# Substitutions in a minibinder directed at geranylgeranylglyceryl phosphate synthase

The target was geranylgeranylglyceryl phosphate synthase from *Methanospirillum hungatei* JF-1.

Target sequence: MHTKWKTWAHVTKLDPDKHLTEDEIAEIATSGTDALILSGTLNITKDNMSQLRDQVKEYGLPLVVEPAGPESVIFHGIDLLYVASVMNTSDARWIVGKHRDWAMNPDIVWEKVIPEAYIVLNPNSAVGRVTGADCGISAEEVAAYASIADHYFKFPIVYIEYSGMYGNPDIVKRAGEAIDHAVLYYGGGIDSAEKAAEMAKYADTIVVGNAVYEKGVKTLLETVQAVQ

Starting binder sequence: SEEFQEAFNAMREYLVDLADDGDIPGMTLDDVLERFAPELDELSDDERAEFEDIAQEMIEILSEGNFFVF

A model of the two together, with the target as the first chain:
Amino acid sequence: MHTKWKTWAHVTKLDPDKHLTEDEIAEIATSGTDALILSGTLNITKDNMSQLRDQVKEYGLPLVVEPAGPESVIFHGIDLLYVASVMNTSDARWIVGKHRDWAMNPDIVWEKVIPEAYIVLNPNSAVGRVTGADCGISAEEVAAYASIADHYFKFPIVYIEYSGMYGNPDIVKRAGEAIDHAVLYYGGGIDSAEKAAEMAKYADTIVVGNAVYEKGVKTLLETVQAVQ
Amino acid sequence: SEEFQEAFNAMREYLVDLADDGDIPGMTLDDVLERFAPELDELSDDERAEFEDIAQEMIEILSEGNFFVF
């Protein structure tokens, strides 16, 4: 797993607090998606994170946890933990401060931790509102944040985060042109094969989440096939 | 507007600081509206309604735990 995650083209984000039937989980896990990311904002605990992990583990896909905070972190039975730092905020708590507080915990399995440089571009998202992210920055400024994340901070992931909104492909393209080593992730509003194919031109990895719950598993399958 | 952005930024900073101190549990929308009454008086009715919606959302989110990403 150590470097295999860098080759993933399509990943599916599942929320531990949202319901899926056993049939839906089976269809998602056999869709051709490269990995599952277990992630959510509200009512996420070690218990429901572990329950979702147990529901999906038999399918043998790589499992990633992307926690909103320490309360939902698990290490057992998962492959990687993605932990975000928000680049485009003036509030250092979301860059490193909360991470310092978390790191006072001696139980962290650092070998599984992959840091993400988040560039948050949806001002109406929960993350945008809580972190005070400057979502109105230009494509040039996004590229500069991406470049700093990759060349200076050495983040392994640069993640363009639009949450439930479909973003601007030119911004994603320019971010990709600005980095050399980091894997470029795109998440937000991919709810069709056409959108998946478009963002896959510019991002290394596309993340499909809301569409699973809002439009169903058939739509997820279409997004997987669009990037094969 | 500039007035809305200033009020929103002040509210965001206030609520995040309270959450860091462990003081969000038990916080209500009314507590926030009372605290920011002078700022709200400068807003239109539509902007005030938006401020209230965001405030309620932030109280709910920040009550869920110690966040570093969403």
């Amino acid at each position: 797993m150590h470097t295999k995650w860098k080759t993933w083209a399509h990943v599916t984000k599942l929320d531990p607090d949202k319901h899926l039937t056993e049939d839906e989980i089976a269809e998602i896990a056999t869709s051709g998606t490269d990995a599952l990311i277990l992630s959510g904002t509200l009512n996420i605990t070690k218990d429901n994170m572990s329950q979702l992990r147990d529901q999906v583990k038999e399918y043998g896909l790589p499992l990633v946890v992307e926690p909103a905070g320490p309360e939902s972190v698990i290490f057992h039975g998962i492959d990687l933990l993605y932990v975000a730092s928000v680049m485009n905020t003036s509030d250092a708590r979301w860059i490193v401060g909360k991470h310092r507080d978390w790191a006072m915990n001696p139980d962290i399995v650092w070998e599984k931790v992959i840091p993400e440089a988040y560039i948050v571009l949806n001002p109406n998202s929960a993350v945008g509102r809580v972190t005070g992210a400057d979502c109105g920055i230009s494509a040039e400024e996004v590229a500069a944040y991406a470049s700093i994340a990759d060349h200076y901070f050495k983040f392994p992931i640069v993640y363009i985060e639009y949450s439930g909104m479909y973003g601007n492909p030119d911004i994603v393209k320019r971010a990709g042109e600005a980095i050399d080593h980091a894997v470029l992730y795109y998440g937000g509003g991919i709810d069709s094969a056409e959108k998946a194919a478009e963002m896959a031109k510019y991002a290394d990895t596309i993340v499909v989440g809301n569409a699973v719950y809002e439009k169903g598993v058939k739509t997820l399958l279409e997004t997987v096939q669009a990037v094969q | 507007s500039e007035e809305f952005q200033e009020a929103f930024n002040a509210m965001r900073e206030y609520l995040v600081d309270l959450a860091d101190d462990g003081d969000i549990p038990g916080m209500t929308l009314d507590d926030v509206l009372e605290r920011f009454a002078p700022e709200l008086d400068e807003l239109s009715d539509d902007e005030r309604a938006e401020f209230e919606d965001i405030a309620q959302e932030m109280i709910e989110i920040l009550s869920e735990g110690n966040f570093f990403v969403f």

All structures and binding outcomes described here were computed rather than measured.

## 1. M58L+E64Q

The M58L+E64Q variant was predicted to bind more tightly than the starting design. In the binder's third helix, Met58 had rested against target Val130, and Leu58 reached target Arg129 as well, suggesting that branched leucine fitted this surface better. Binder Gln64 preserved glutamate's contact with target Leu42 and its hydrogen bond to the Asn43 backbone. Both substitutions were carried forward into the working design.

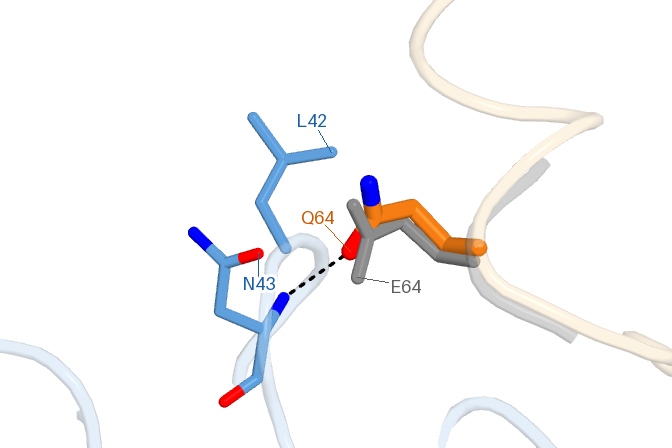
E64Q beside target Leu42 and Asn43, with the old side chain gray, the new one orange and target residues blue. The close-ups each come from a single predicted structure, whose polar contacts are dashed; a bond that most other predictions lack is treated as absent in the text.

## 2. E34D+P38G+L58I+F70V

With E34D+P38G+L58I+F70V, the modelled binder probably bound less tightly than the working design. Binder positions 34 and 38, in the second helix, made no lasting target contact, and Ile58 kept leucine's partners. At the end of the binder's terminal loop, the smaller Val70 still touched target Thr41 but exchanged Val127 and Val130 for Pro67 and Ala68. Lost hydrophobic contact may have mattered, although no substitution was isolated. None was retained.

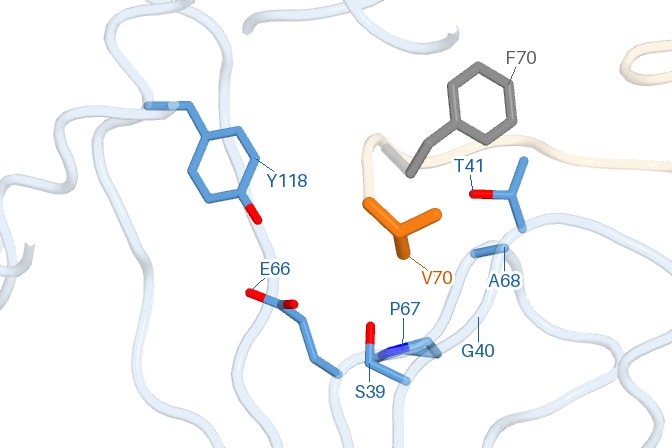
F70V among target residues including Thr41, Pro67 and Ala68.

## 3. A19S+M27R+F70V

For A19S+M27R+F70V, binding was expected to be weaker than the working design's. Binder positions 19, in the first helix, and 27, in a loop, had no steady target partner before or after. Val70 again left target Val127 and Val130, lying against Thr41, Glu66 and Ala68. Either that loss or an indirect effect of the other substitutions could have been responsible, and the variant was discarded.

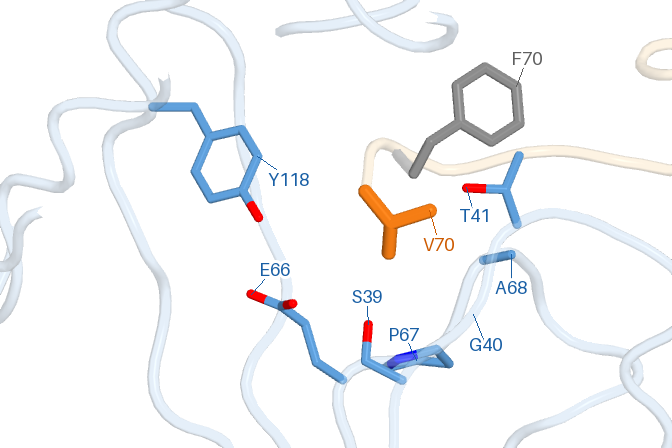
F70V with nearby target residues, including Thr41, Glu66 and Ala68.

## 4. R12Y+F68W

When it came to R12Y+F68W, predicted binding became far worse. In the working design, first-helix Arg12 formed a salt bridge with target Asp91, while loop residue Phe68 occupied a pocket lined by target Pro67, Gly69, Pro70, Val83, Lys98, His99 and Trp102. Tyrosine removed the charge, and tryptophan may have been too bulky. The variant could not be placed reliably on the target, so neither explanation could be checked, and it was dropped.

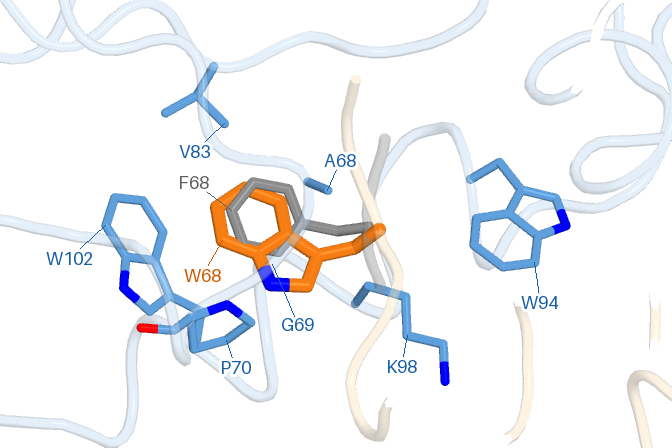
F68W with target residues including Pro70, Val83, Lys98 and Trp102.

## 5. E60Y+F67L

The E60Y+F67L variant was predicted to bind about as tightly as the working design. In the binder's third helix, Tyr60 leaned on target Leu42, which glutamate had only grazed. Binder Leu67 preserved the loop's contact with target Ala68, suggesting that an aromatic ring was dispensable there. Contacts elsewhere were both gained and lost, and the working design stood.

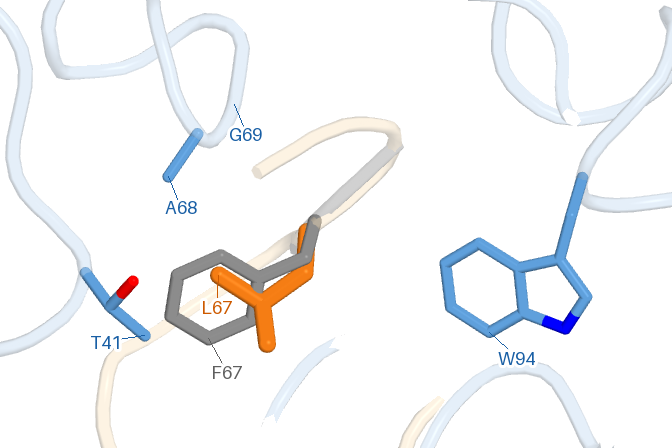
F67L beside target Thr41, Ala68, Gly69 and Trp94.

## 6. E57Y+N66Y

With E57Y+N66Y, the binder appeared in the model to bind slightly less tightly. Third-helix Glu57 had formed a salt bridge with target Arg129; tyrosine instead lay against Arg129 and Ala126, hydrogen-bonding to the latter's backbone. Binder loop position 66 traded a hydrogen bond to target Lys98 for contact with Thr41 and Val130. The new contacts perhaps did not quite repay the lost polar pairings, and neither substitution was kept.

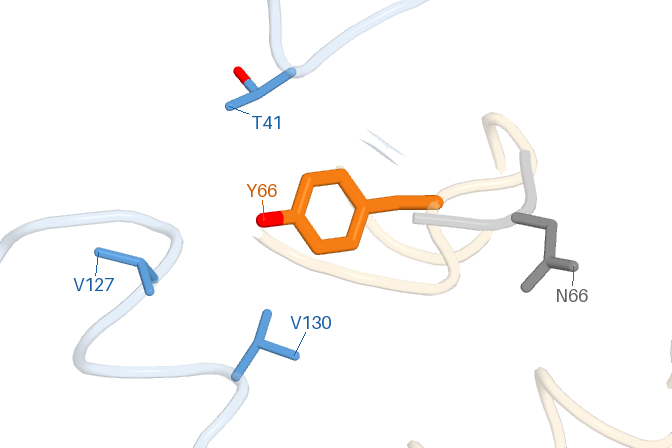
N66Y near target Thr41, Val127 and Val130, with the old binder superimposed on the new pose.

## 7. D31N+P38G+Q64E

For D31N+P38G+Q64E, binding was expected to be on par with the working design's. Binder positions 31 and 38 stayed out of the interface. Binder Glu64 lost the hydrogen bond to target Asn43 and only brushed Leu42, Asn43 and Glu71. Tolerance of this reversal hinted, without proving, that Leu58 had mattered more in the first trial. The working design was unchanged.

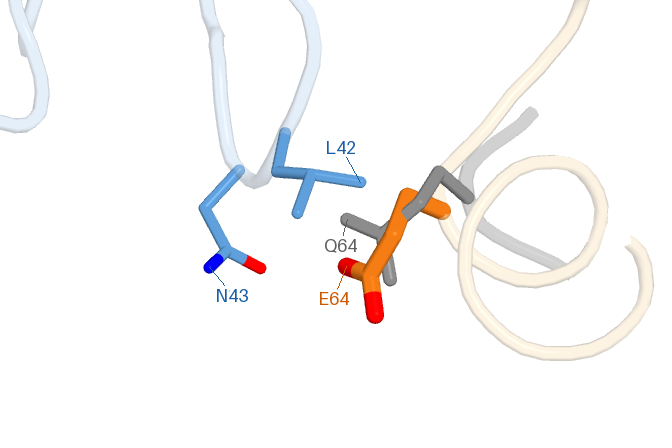
Q64E beside target Leu42 and Asn43.

## 8. D17Y+D20I+L58Y

In the case of D17Y+D20I+L58Y, predicted binding fell sharply. The binder's first-helix Asp17 and Asp20 had both paired with target Arg93, and Asp20 also with target Lys98. Neutral replacements could not form these salt bridges, and binder Tyr58 may have crowded target Arg129 and Val130. No dependable pose emerged to distinguish these possibilities, and the variant was rejected.

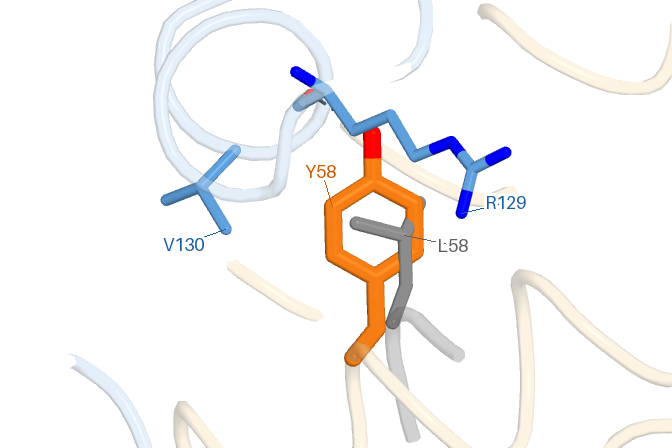
L58Y with target Arg129 and Val130.

## 9. F8Q+R12H+F68K+V69F

The F8Q+R12H+F68K+V69F variant was predicted to bind far less tightly than the working design. The binder shifted, and first-helix Gln8 lacked phenylalanine's contact with target Arg129. Binder His12 hydrogen-bonded to the backbone of target Val130 and Gly132 but lost the Asp91 salt bridge. Binder Lys68 gave up the pocket and the backbone hydrogen bond to target Ala68, and brought a presumably unfavorable positive charge near target Lys98. Broader contacts from binder Phe69 evidently did not compensate, and nothing was retained.

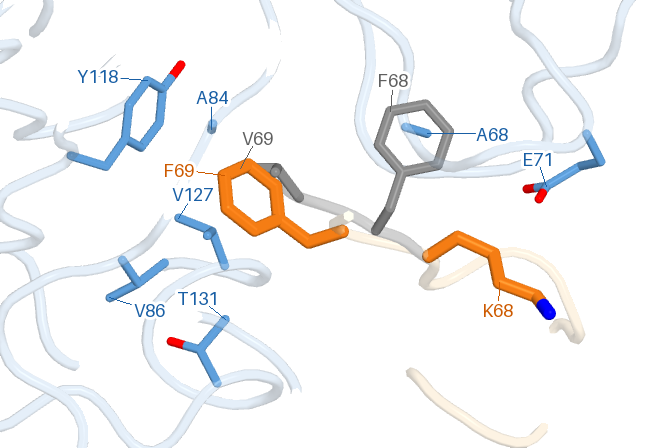
F68K+V69F near target Ala68, Glu71, Ala84 and Tyr118, with the old binder superimposed on the new pose.

## 10. N9E+E13Q+N66Q

With N9E+E13Q+N66Q, the modelled binder appeared to bind about as tightly as the working design. Its first-helix Glu9 and Gln13 only skimmed the target, where their predecessors had made no steady contact. In a shifted pose, binder Gln66 touched target Ile44 and hydrogen-bonded to its backbone instead of to Lys98. The original bond thus seemed replaceable, but the substitutions were not adopted.

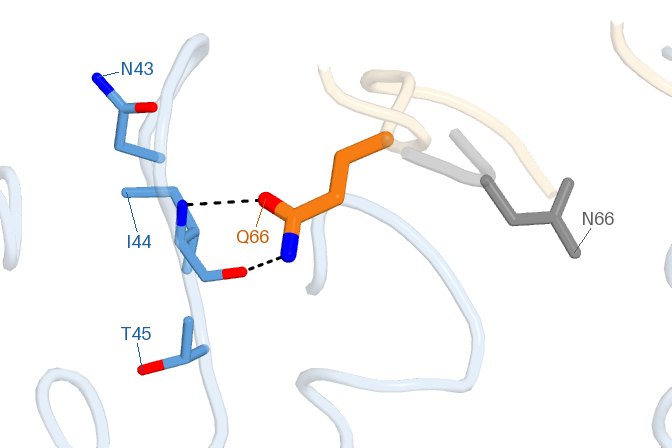
N66Q near target Asn43, Ile44 and Thr45, with the old binder superimposed on the new pose.

## 11. R12Y+I61M+V69F+F70L

For R12Y+I61M+V69F+F70L, binding was expected to be far weaker than the working design's. The substitutions removed binder Arg12's charge, replaced third-helix Ile61, which had touched target Ala126 and Val130, and reshaped the terminal loop. The variant had no trustworthy pose and was set aside. Every replacement of Arg12 had accompanied a large loss, implicating its salt bridge, although other substitutions were always present.

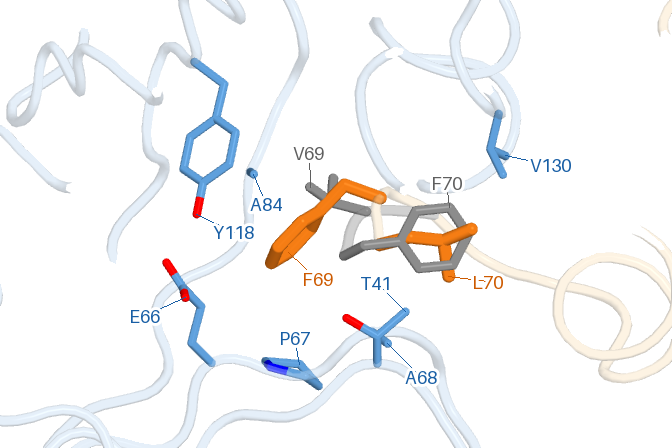
V69F+F70L with target residues including Thr41, Ala68, Ala84 and Tyr118.

## 12. Q64H+V69F

As for Q64H+V69F, predicted binding stayed about where it was. Binder His64 made only glancing contacts and lost the hydrogen bond to target Asn43. Binder Phe69 kept its backbone bond to target Ala68 but moved from Ala84 and Tyr118 to the pocket around Val83, His99 and Trp102, which held Phe68 in the working design. Phenylalanine was therefore tolerable at position 69 in this setting, though the variant was not carried forward.

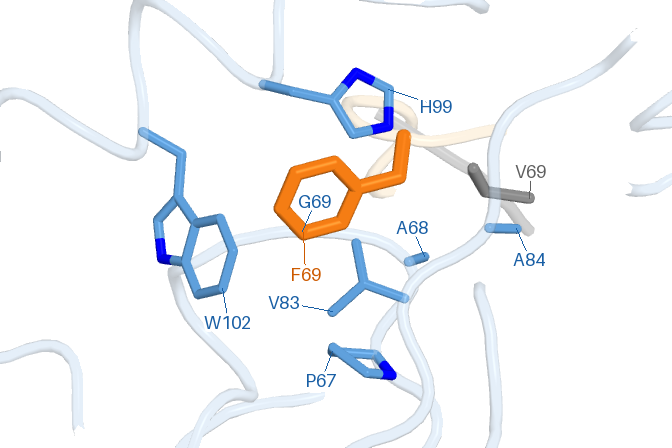
V69F among target residues including Val83, His99 and Trp102.

## 13. N66L+F68Y+V69L

The N66L+F68Y+V69L variant was predicted to bind less tightly than the working design. The pose shifted, and binder Tyr68 lay outside the pocket, against target Thr41, Ala126 and Val127, possibly because its hydroxyl was costly to bury. Binder Leu66 touched target Thr41 and Leu42 instead of bonding to Lys98, while binder Leu69 added target Val86 and Val127 to valine's partners. The cause was not isolated, and the working design stood.

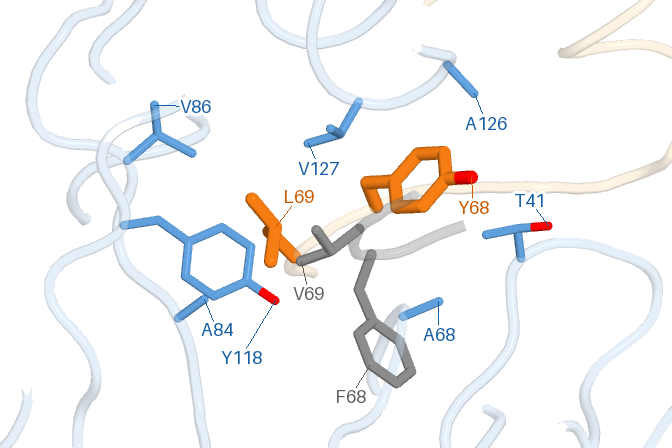
F68Y+V69L near target Thr41, Ala84, Tyr118 and Val127, with the old binder superimposed on the new pose.

## 14. F8Y+E34D+P38G+F70V

With F8Y+E34D+P38G+F70V, the binder appeared in the model to bind more tightly. Its Tyr8 still rested on target Arg129, also touched Gly132, and hydrogen-bonded to the backbone of Gly128 and Arg129, as phenylalanine's side chain could not. Binder Val70 met target Glu66 and Ala68 and bonded through its backbone to Thr41. Binder Asp53 gained a salt bridge with target Arg129, while positions 34 and 38 remained outside the interface.

This variant differed from that of trial 2 only in having Tyr8 and keeping Leu58, which made the new hydroxyl a plausible but unproven source of the gain. All four substitutions entered the working design.

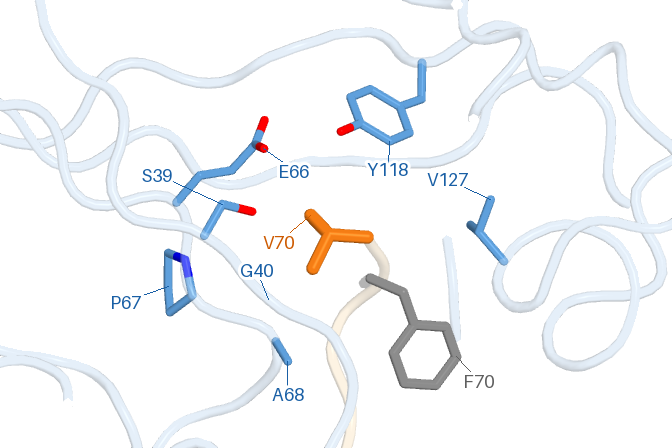
F70V among target residues including Glu66, Ala68 and Val127.

## 15. Q5E+P25Q+E60L

For Q5E+P25Q+E60L, binding was expected to be stronger than the updated working design's. Binder positions 5, in the first helix, and 25, in a loop, made no lasting target contact. Binder Glu60 had by now settled against target Leu42, and leucine kept that contact. A nonpolar partner may have suited Leu42 better, although tyrosine had brought no net gain in trial 5 and the contacts alone did not explain the result. All three substitutions were kept.

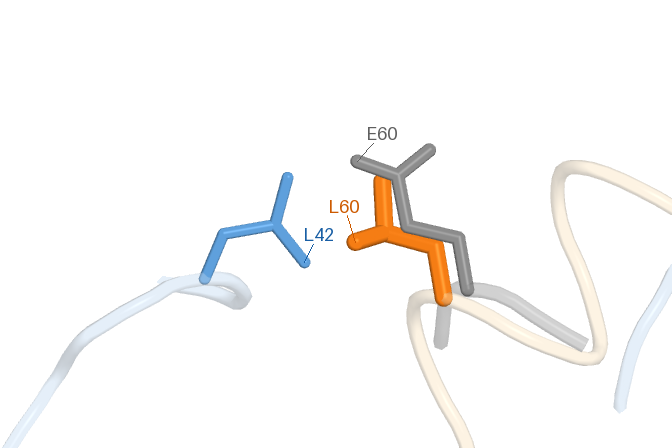
E60L beside target Leu42.

## The resulting design and the target's preferences

Trial 15 gave the best design overall, with a confidently modelled interface and far better predicted binding than the start. It carried Q5E+F8Y+P25Q+E34D+P38G+M58L+E60L+E64Q+F70V.

Final binder sequence: SEEFEEAYNAMREYLVDLADDGDIQGMTLDDVLDRFAGELDELSDDERAEFEDIAQELILILSQGNFFVV

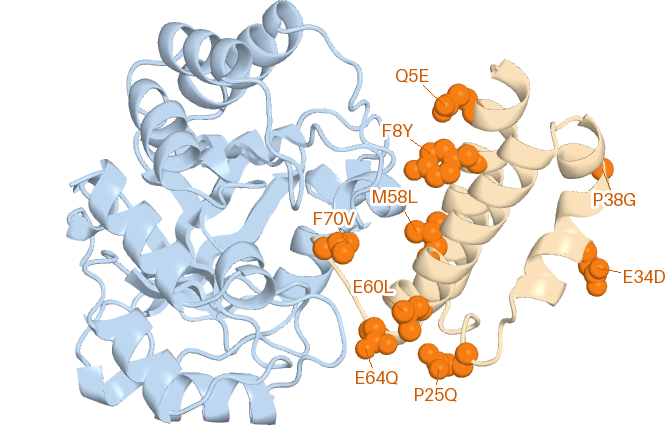
The final complex, with the target pale blue, the binder pale orange and side chains that differ from the start as orange spheres.

The predictions favored a binder that complemented the target's charges: Arg12 opposite target Asp91, Asp17 and Asp20 at the target's Arg93–Lys98 patch, and Asp53 and Glu57 beside target Arg129. They also favored binder Tyr8, an aromatic residue able to hydrogen-bond to the target backbone, and aliphatic side chains at binder positions 54, 58 and 61 along the target helix bearing Ala126, Arg129 and Val130. Binder Leu60 covered target Leu42.

In the binder's terminal loop, the preferred arrangement placed Phe68 in the pocket around target Val83 and Trp102, with the backbones of Phe68 and a nonpolar residue 69 bonded to target Ala68. Binder positions 64, 66 and 67 were more permissive, and valine at 70 was acceptable in some combinations. Although substitutions were always tested in groups, the predictions argued against removing the charges at binder positions 12, 17 and 20, and against making residue 68 larger, more polar or charged.